Mutating a minibinder against bacterial hemerythrin

The target was a bacterial hemerythrin, and the starting design was a helical minibinder of 66 residues.

Target sequence: MKATEQLRNEHEGVLLMLRILGEVSRQLETTGTIHNEHLENILEFLKIFVDKCHHGKEEELLFPALVHVGIPQDGPIAAMLFEHEMGRKYIRVMTDAFDRHKLKDASAAEAIVRNAQDYIALLTDHIDKENNILFAMADDRLSPEAQEKLFEGFEKIEESRIGSGKHEEFHSLLHKLADFYLKGCCDQ

Starting design: QSLSPMTDEEWRELWSLFGKVYFAPTPEEKRKYKEEAIKYIKRLKARYGEKNPSLKKYLDAIKRWV

Predicted structure:
């Protein structure tokens, strides 16, 4: 399997979680309530699976490999790095707002909703650009050997940042939350 | 097969234009750089034709690139 194909597969899980977050955000906005455990688990997924692992693979392994084969640092790579940092900020703001919401701060729900909506919009467009532009560039320039090296490096990052048990927990979490919030979307 | 015929210099210029579009400080400059990138990709398509099928994908991509 190509390293870029692993990243594309991970994007499917991220997009599913973004749909779940959208429904959680909509329910919070309309009813004023959330399942605290669900949002806590969503934020953990965004921090660990998306930011520390998925974006970590890109920033530490993929992007340097692309620079090595002639993709300039001031092109799409710079754009993706900028968007990764914006995403980190949204996750931090959502986490801080969720902590305030648990402490009954009346303003916290609006902050969660707005930052969730902004995060969803950012990452949805980001994933489209990676899947259809950056990974196409990678597939054009990276040798089969470079792809294999990247894939092996990705497995090491997964082990160190997620751990074997946590990856299965995130997969199970995705299906559980999709069944709860997105009825019918995952029957296929 | 999957080999790209583009030179390293052409490759670098192409992707620097994507960066210029993204980071342009005004909507007018974004449109200007986007038009420049589209023109460059079309020249590459004329030069390489079907030898680089990814150029069609990049042309479609730059039209959506913000």
């Amino acid at each position: 399997m190509k390293a870029t194909e692993q990243l594309r597969n991970e994007h499917e899980g991220v997009l599913l979680m973004l749909r779940i977050l959208g429904e959680v955000s909509r329910q919070l906005e309309t009813t004023g309530t959330i399942h605290n455990e669900h949002l806590e688990n969503i934020l953990e997924f965004l921090k660990i699976f998306v930011d520390k692992c998925h974006h970590g693979k890109e920033e530490e392994l993929l992007f340097p490999a692309l620079v090595h084969v002639g993709i300039p640092q001031d092109g799409p790579i710079a754009a993706m790095l900028f968007e990764h940092e914006m995403g980190r900020k949204y996750i931090r703001v959502m986490t801080d707002a969720f902590d305030r919401h648990k402490l009954k701060d009346a303003s916290a729900a609006e902050a969660i909703v707005r930052n969730a909506q902004d995060y969803i919009a950012l990452l949805t467009d980001h994933i489209d650009k990676e899947n259809n532009i950056l990974f196409a560039m990678a597939d054009d320039r990276l040798s089969p050997e470079a792809q294999e090296k990247l894939f092996e490096g990705f497995e090491k990052i997964e082990e160190s940042r997620i751990g074997s048990g946590k990856h299965e927990e995130f997969h199970s979490l995705l299906h559980k939350l999709a069944d709860f919030y997105l009825k019918g979307c995952c029957d296929q | 097969q999957s080999l790209s015929p583009m030179t390293d210099e052409e490759w670098r210029e192409l992707w620097s234009l994507f960066g210029k579009v993204y980071f342009a400080p005004t909507p007018e400059e974004k449109r200007k750089y986007k038009e420049e990138a589209i023109k460059y990709i079309k020249r590459l398509k004329a030069r390489y034709g079907e030898k680089n099928p990814s150029l069609k994908k990049y042309l479609d991509a730059i039209k959506r690139w913000v």

All structures and outcomes here were computed rather than measured, so the effects on binding are predictions that may not hold.

The binder sat on its first and third helices. From the first, Trp11, Trp15, Phe18 and Phe23 covered a largely nonpolar patch that included target Ile71, Pro76, Ala79, Ile133 and Met137. Binder Asp8 paired with target Arg141, and binder Tyr22 hydrogen-bonded to target Glu83. From the third helix, Ser54 and Tyr58 hydrogen-bonded to target Asp140, while Arg64 paired with target Asp128.

Each variant was made from the best design so far, the parent, and its mutations were kept only if it outperformed that parent.

Variant 1. Mutating tyrosine 22 to phenylalanine, lysine 30 to arginine and alanine 61 to glycine gave a design that outperformed the start in silico. The binder shifted on the target. Without the hydroxyl, residue 22 gave up target Glu83 and settled among Pro76, Ala79, Met80, Lys129 and Ile133, a greasy site suited to a plain ring. Arg30, on the second helix, gained a salt bridge to target Asp125, though close to the like charge of Lys129. Gly61 only grazed target Ile133, where alanine had packed. No mutation could be credited alone, and all three entered the new parent.

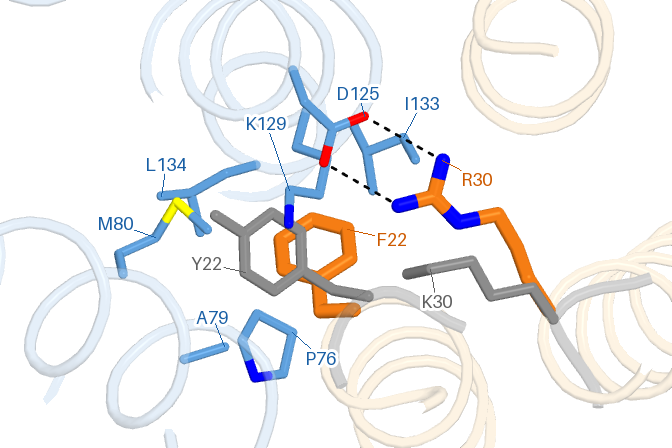
Tyrosine 22 to phenylalanine and lysine 30 to arginine near target Pro76, Met80, Asp125 and Lys129, with the old binder overlaid on the new pose (old side chains gray, new ones orange, target residues blue). Each close-up shows one of several predicted models, with close polar atoms joined by dashes; the text counts only contacts that most of the models share.

Variant 2. Phenylalanine 22 to tyrosine, with tyrosine 58 to phenylalanine, underperformed badly in silico. No reliable pose emerged. The pair put a hydroxyl back on a ring now nestled against target Met80 and Ile133, and removed the one bonded to target Asp140. Either could have been costly.

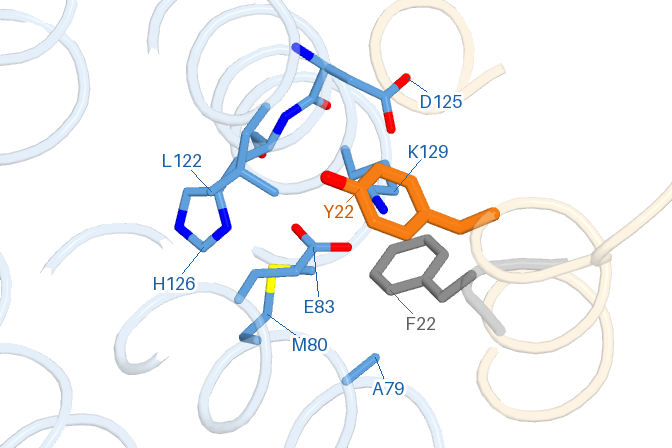
Phenylalanine 22 to tyrosine, overlaid on the parent's pose near target Met80, Glu83 and Lys129.

Variant 3. With phenylalanine 22 to leucine and phenylalanine 23 to isoleucine, the design underperformed by a wide margin in silico. Leu22 kept target Pro76 and Lys129 but lost Ala79, Met80 and Ile133. Ile23 held target Ala79 and let go of Gly75 and Ala78. The smaller aliphatic side chains apparently could not cover the surface the rings had.

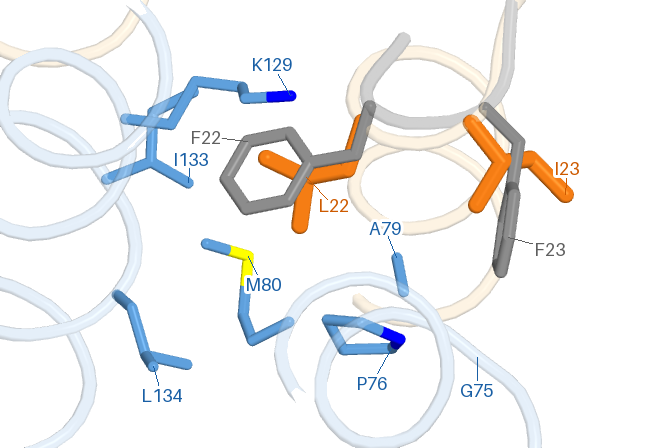
Phenylalanine 22 to leucine and phenylalanine 23 to isoleucine beside target Pro76, Ala79 and Met80.

Variant 4. Serine 4 to valine and phenylalanine 22 to tryptophan together underperformed heavily in silico. Val4, in the opening loop, gained packing against target Asp140, and Trp22 kept the phenylalanine's partners. Further along, however, binder Trp11 lost target Ile71, and Trp15 lost target Ile77 and its hydrogen bond to the Asp74 backbone. The larger ring may have unsettled the first helix.

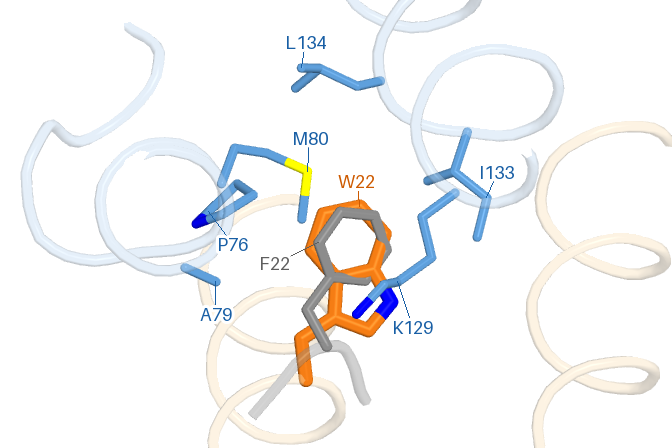
Phenylalanine 22 to tryptophan among target Pro76, Ala79, Met80, Lys129 and Ile133.

Variant 5. The pairing of phenylalanine 18 to valine with tyrosine 58 to phenylalanine greatly underperformed in silico. The complex could not be modelled with confidence. Phe18 had rested on target Ile133 and Met137, which a short valine would probably struggle to reach, and the hydroxyl that served target Asp140 was also gone.

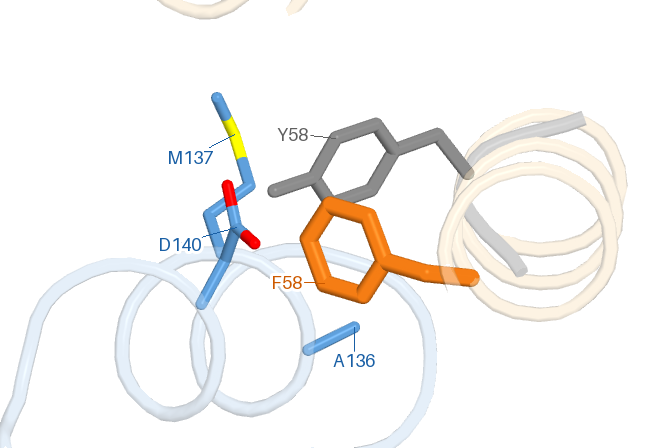
Tyrosine 58 to phenylalanine, overlaid on the parent's pose near target Ala136, Met137 and Asp140.

Variant 6. Changing glycine 19 to tryptophan and glycine 61 to lysine made the design underperform severely in silico. Its placement became uncertain. In the parent, Gly19 brushed target Gly75 and Pro76, and Gly61 brushed target Asn132 and Ile133. Where a helix passes so close, a large side chain may simply not fit.

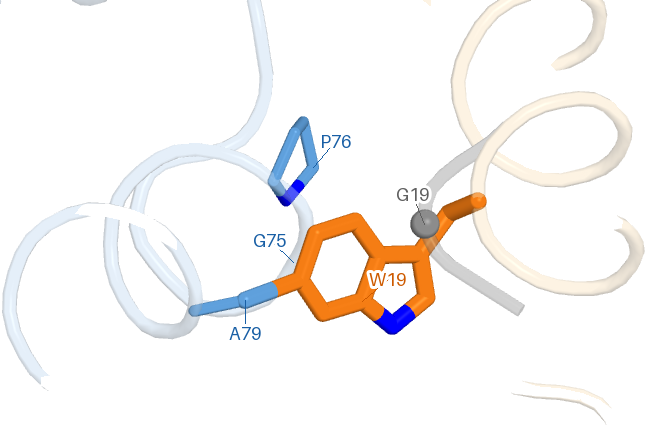
Glycine 19 to tryptophan beside target Gly75, Pro76 and Ala79.

Variant 7. Phenylalanine 22 to tyrosine, this time with phenylalanine 23 to tyrosine, underperformed sharply in silico. There was no dependable pose to inspect. Both rings had lain on mostly nonpolar surface around target Ala79, where a hydroxyl might shed water without finding a partner. Tyr22 had bonded to target Glu83 in the start, but with different neighbours and a different pose.

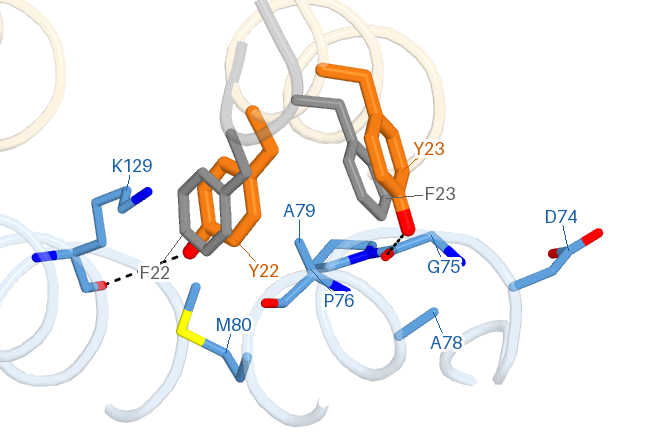
Phenylalanine 22 to tyrosine and phenylalanine 23 to tyrosine near target Pro76, Ala78, Ala79 and Met80.

Variant 8. A design carrying leucine 14 to valine and tyrosine 58 to phenylalanine underperformed the parent by far in silico. Val14 no longer reached target Met137. Phe58 still lay on target Ala136 and Met137 but could not hydrogen-bond to Asp140. Binder Trp11 also lost target Ile71 and Met137, so two small deletions seemed to loosen a whole cluster.

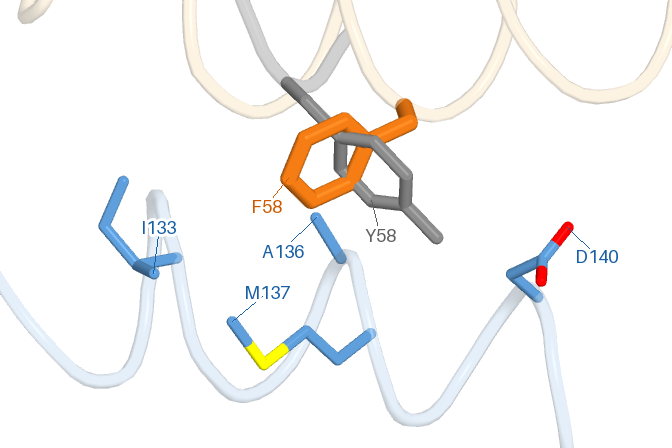
Tyrosine 58 to phenylalanine beside target Ile133, Ala136, Met137 and Asp140.

Variant 9. Phenylalanine 23 to valine plus tyrosine 58 to lysine strongly underperformed in silico. No convincing docking was found. Lysine could in principle pair with target Asp140, but it offered no ring to cover Ala136 and Met137. Valine likewise had less surface to lay on target Ala78 and Ala79.

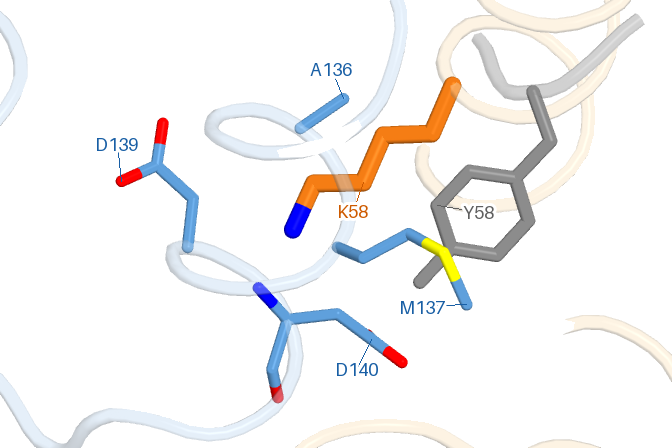
Tyrosine 58 to lysine, overlaid on the parent's pose near target Met137, Asp139 and Asp140.

Variant 10. Aspartate 8 to glutamate, phenylalanine 18 to glutamate and tyrosine 58 to leucine together underperformed drastically in silico. The pose was unresolved. Asp8 had only grazed target Arg141 in the parent, so it had little to lose. Likelier causes were the charge introduced against nonpolar target Ile133 and Met137, and the loss of tyrosine's ring and hydroxyl.

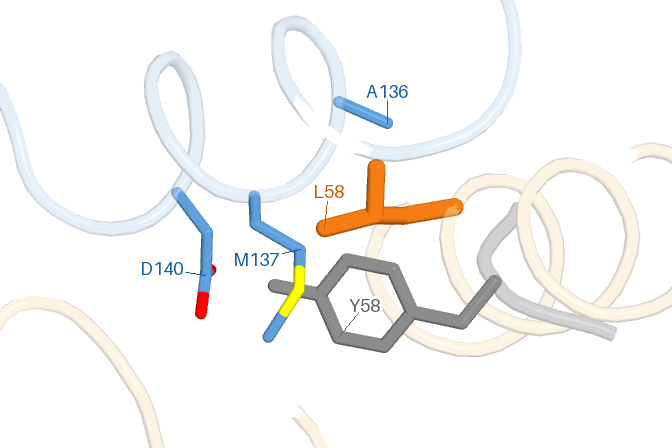
Tyrosine 58 to leucine, overlaid on the parent's pose near target Ala136, Met137 and Asp140.

Variant 11. After glycine 19 to phenylalanine and phenylalanine 22 to leucine, the design underperformed badly in silico. It had no trustworthy pose. Moving the ring one helical turn back plausibly crowded target Gly75 and Pro76 while underfilling the site by Met80.

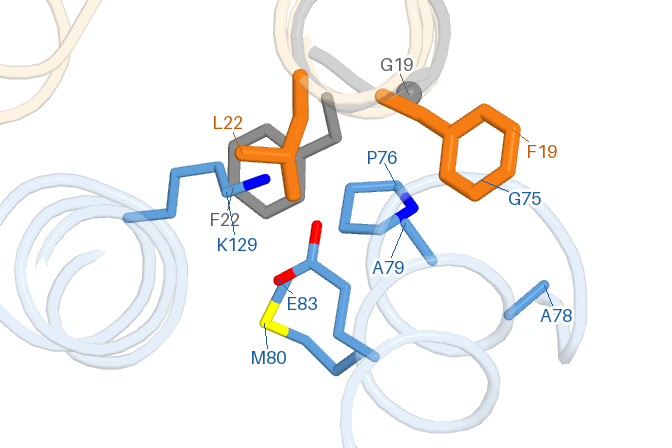
Glycine 19 to phenylalanine and phenylalanine 22 to leucine, overlaid on the parent's pose near target Gly75, Pro76 and Met80.

Variant 12. Methionine 6 to leucine with tryptophan 11 to phenylalanine outperformed the parent in silico. Loop residue 6 made no lasting target contact before or after, and Phe11 packed against target Ile71, Met137 and Arg141 just as tryptophan had. The smaller ring evidently sufficed, but the contacts did not explain the gain. Both mutations were carried forward.

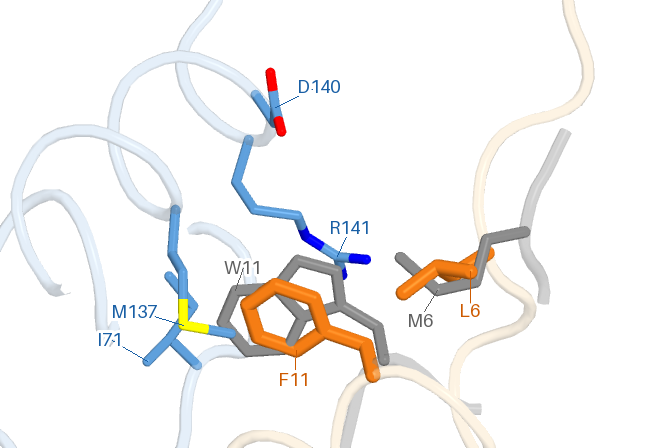
Tryptophan 11 to phenylalanine and methionine 6 to leucine, with target Ile71, Met137, Asp140 and Arg141.

Variant 13. The combination of aspartate 8 to glutamate and isoleucine 62 to valine outperformed its parent in silico. Asp8 had by now lost steady contact with the target, whereas Glu8 formed a salt bridge with target Arg141, probably helped by its extra methylene. Residue 62 only skimmed target Ile133 in either form. Binder Arg12 and Lys57 also gained hydrogen bonds to the target backbone at Gly70 and Ala136, respectively. This variant became the parent.

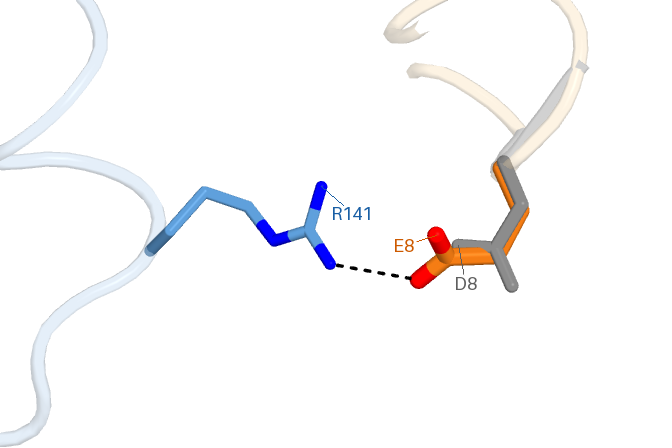
Aspartate 8 to glutamate beside target Arg141.

Variant 14. Phenylalanine 22 to tryptophan, joined by arginine 30 to lysine, underperformed by a large margin in silico. Tryptophan again touched the same target residues as phenylalanine, so its bulk bought no new partner. Lys30 lost the salt bridge to target Asp125, suggesting that positive charge alone was not enough without arginine's reach. Binder Lys57 also lost its bridge to target Asp140.

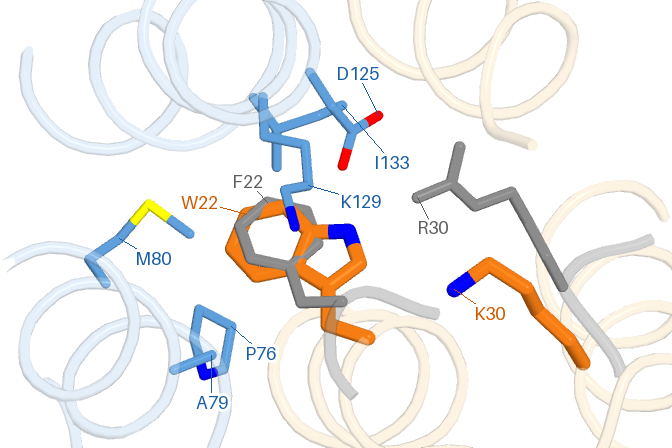
Phenylalanine 22 to tryptophan and arginine 30 to lysine near target Met80, Asp125 and Lys129.

Variant 15. Tryptophan 15 to valine and glycine 19 to glutamine gave a design that underperformed in silico. Val15 retained target Pro72, Pro76 and Met137 but lost Ile71, Ile77, Leu134 and the hydrogen bond to the Asp74 backbone. Gln19 packed against target Gly75 and Pro76, so a flexible side chain could fit there, though it apparently did not make up for the missing indole.

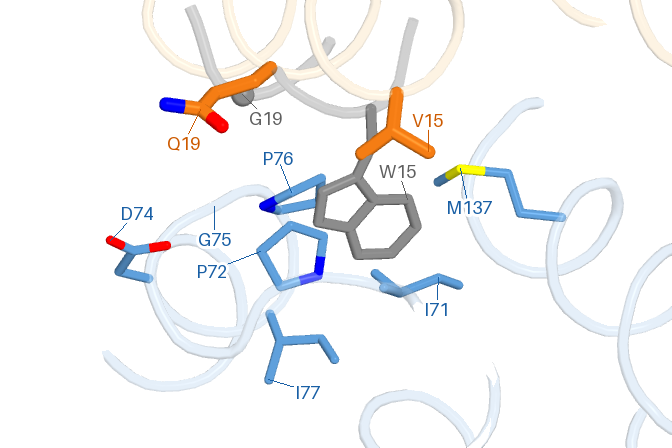
Tryptophan 15 to valine and glycine 19 to glutamine along target Ile71, Pro72, Asp74, Gly75 and Pro76.

Variant 16. With serine 2 to glutamate, phenylalanine 18 to histidine and arginine 64 to histidine, the design underperformed severely in silico. No pose could be assigned with confidence. Glu2 added negative charge where serine had brushed target Asp140, and His18 put a polar ring where phenylalanine had covered target Ile133 and Met137. The shorter His64 may also have forfeited arginine's hydrogen bond to target Asn132.

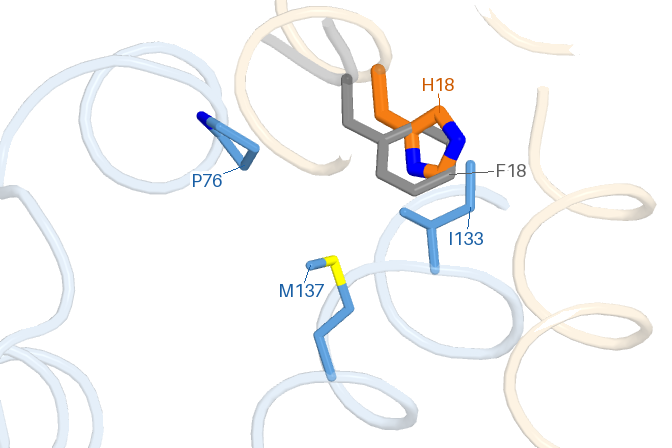
Phenylalanine 18 to histidine, overlaid on the parent's pose near target Pro76, Ile133 and Met137.

Variant 17. Serine 2 to asparagine and tryptophan 65 to valine together outperformed the parent in silico. Asn2 only lightly touched target Asp140 and Arg141. Val65, in the closing loop, gave up tryptophan's packing and hydrogen bond with target Asp125 but kept Asp128, Lys129 and Ile133. Meanwhile binder Val62 packed against target Ile133, and Phe22 and Val66 gained backbone hydrogen bonds with target Lys129 and Asp128, respectively. Less bulk may have let this end settle closer. Both mutations were kept.

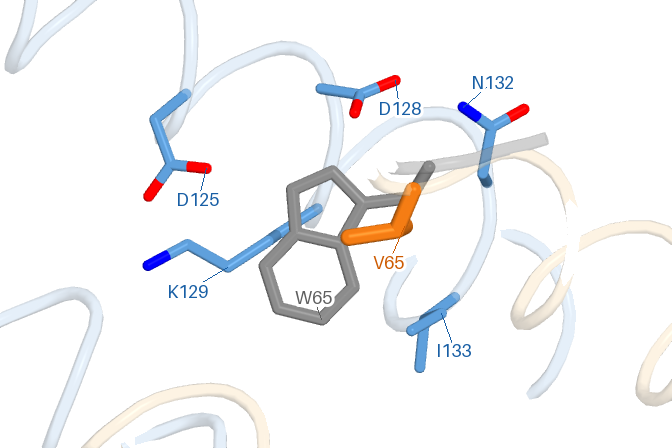
Tryptophan 65 to valine beside target Asp125, Asp128, Lys129, Asn132 and Ile133.

Variant 17 was the best design overall, combining the mutations of variants 1, 12, 13 and 17. It far outperformed the start in silico, and its interface was predicted with confidence.

Final design: QNLSPLTEEEFRELWSLFGKVFFAPTPEERRKYKEEAIKYIKRLKARYGEKNPSLKKYLDGVKRVV

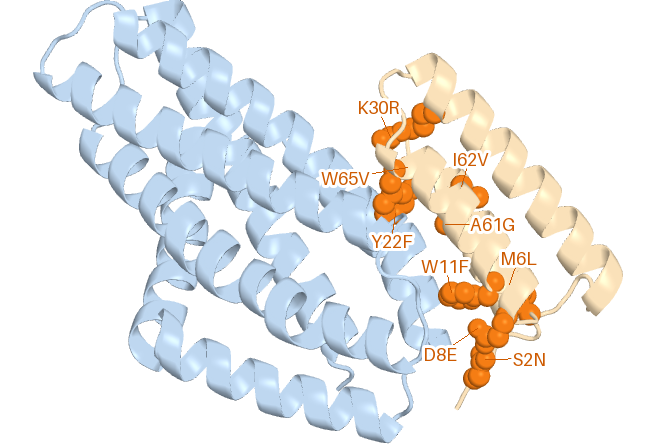
The final complex, with the target in pale blue, the binder in pale orange and the side chains that differ from the start as orange spheres.

Because mutations always came in groups, the preferences at single positions are inferences. The predictions favor a nonpolar face on the binder's first helix, spread over target Ile71, Pro76, Ala79, Met80, Ile133 and Met137. Phenylalanine suits positions 11, 18, 22 and 23, leucine suits 14, and tryptophan at 15 supplies both broad packing and a hydrogen bond to the target backbone. Position 22 appears especially selective, since every variant replacing its phenylalanine with leucine, tyrosine or tryptophan fared far worse.

Around that core, the predictions favor polar groups long enough to reach their partners: Glu8 for target Arg141, Arg30 for target Asp125, and Tyr58 for target Asp140, with its ring on Ala136 and Met137. They also favor compact side chains where the binder approaches target Ile133, namely Gly61, Val62 and Val65. They argue against large rings at 19, small or polar residues at 18, trimming the side chains at 14, 15 and 23, and removing the hydroxyl at 58.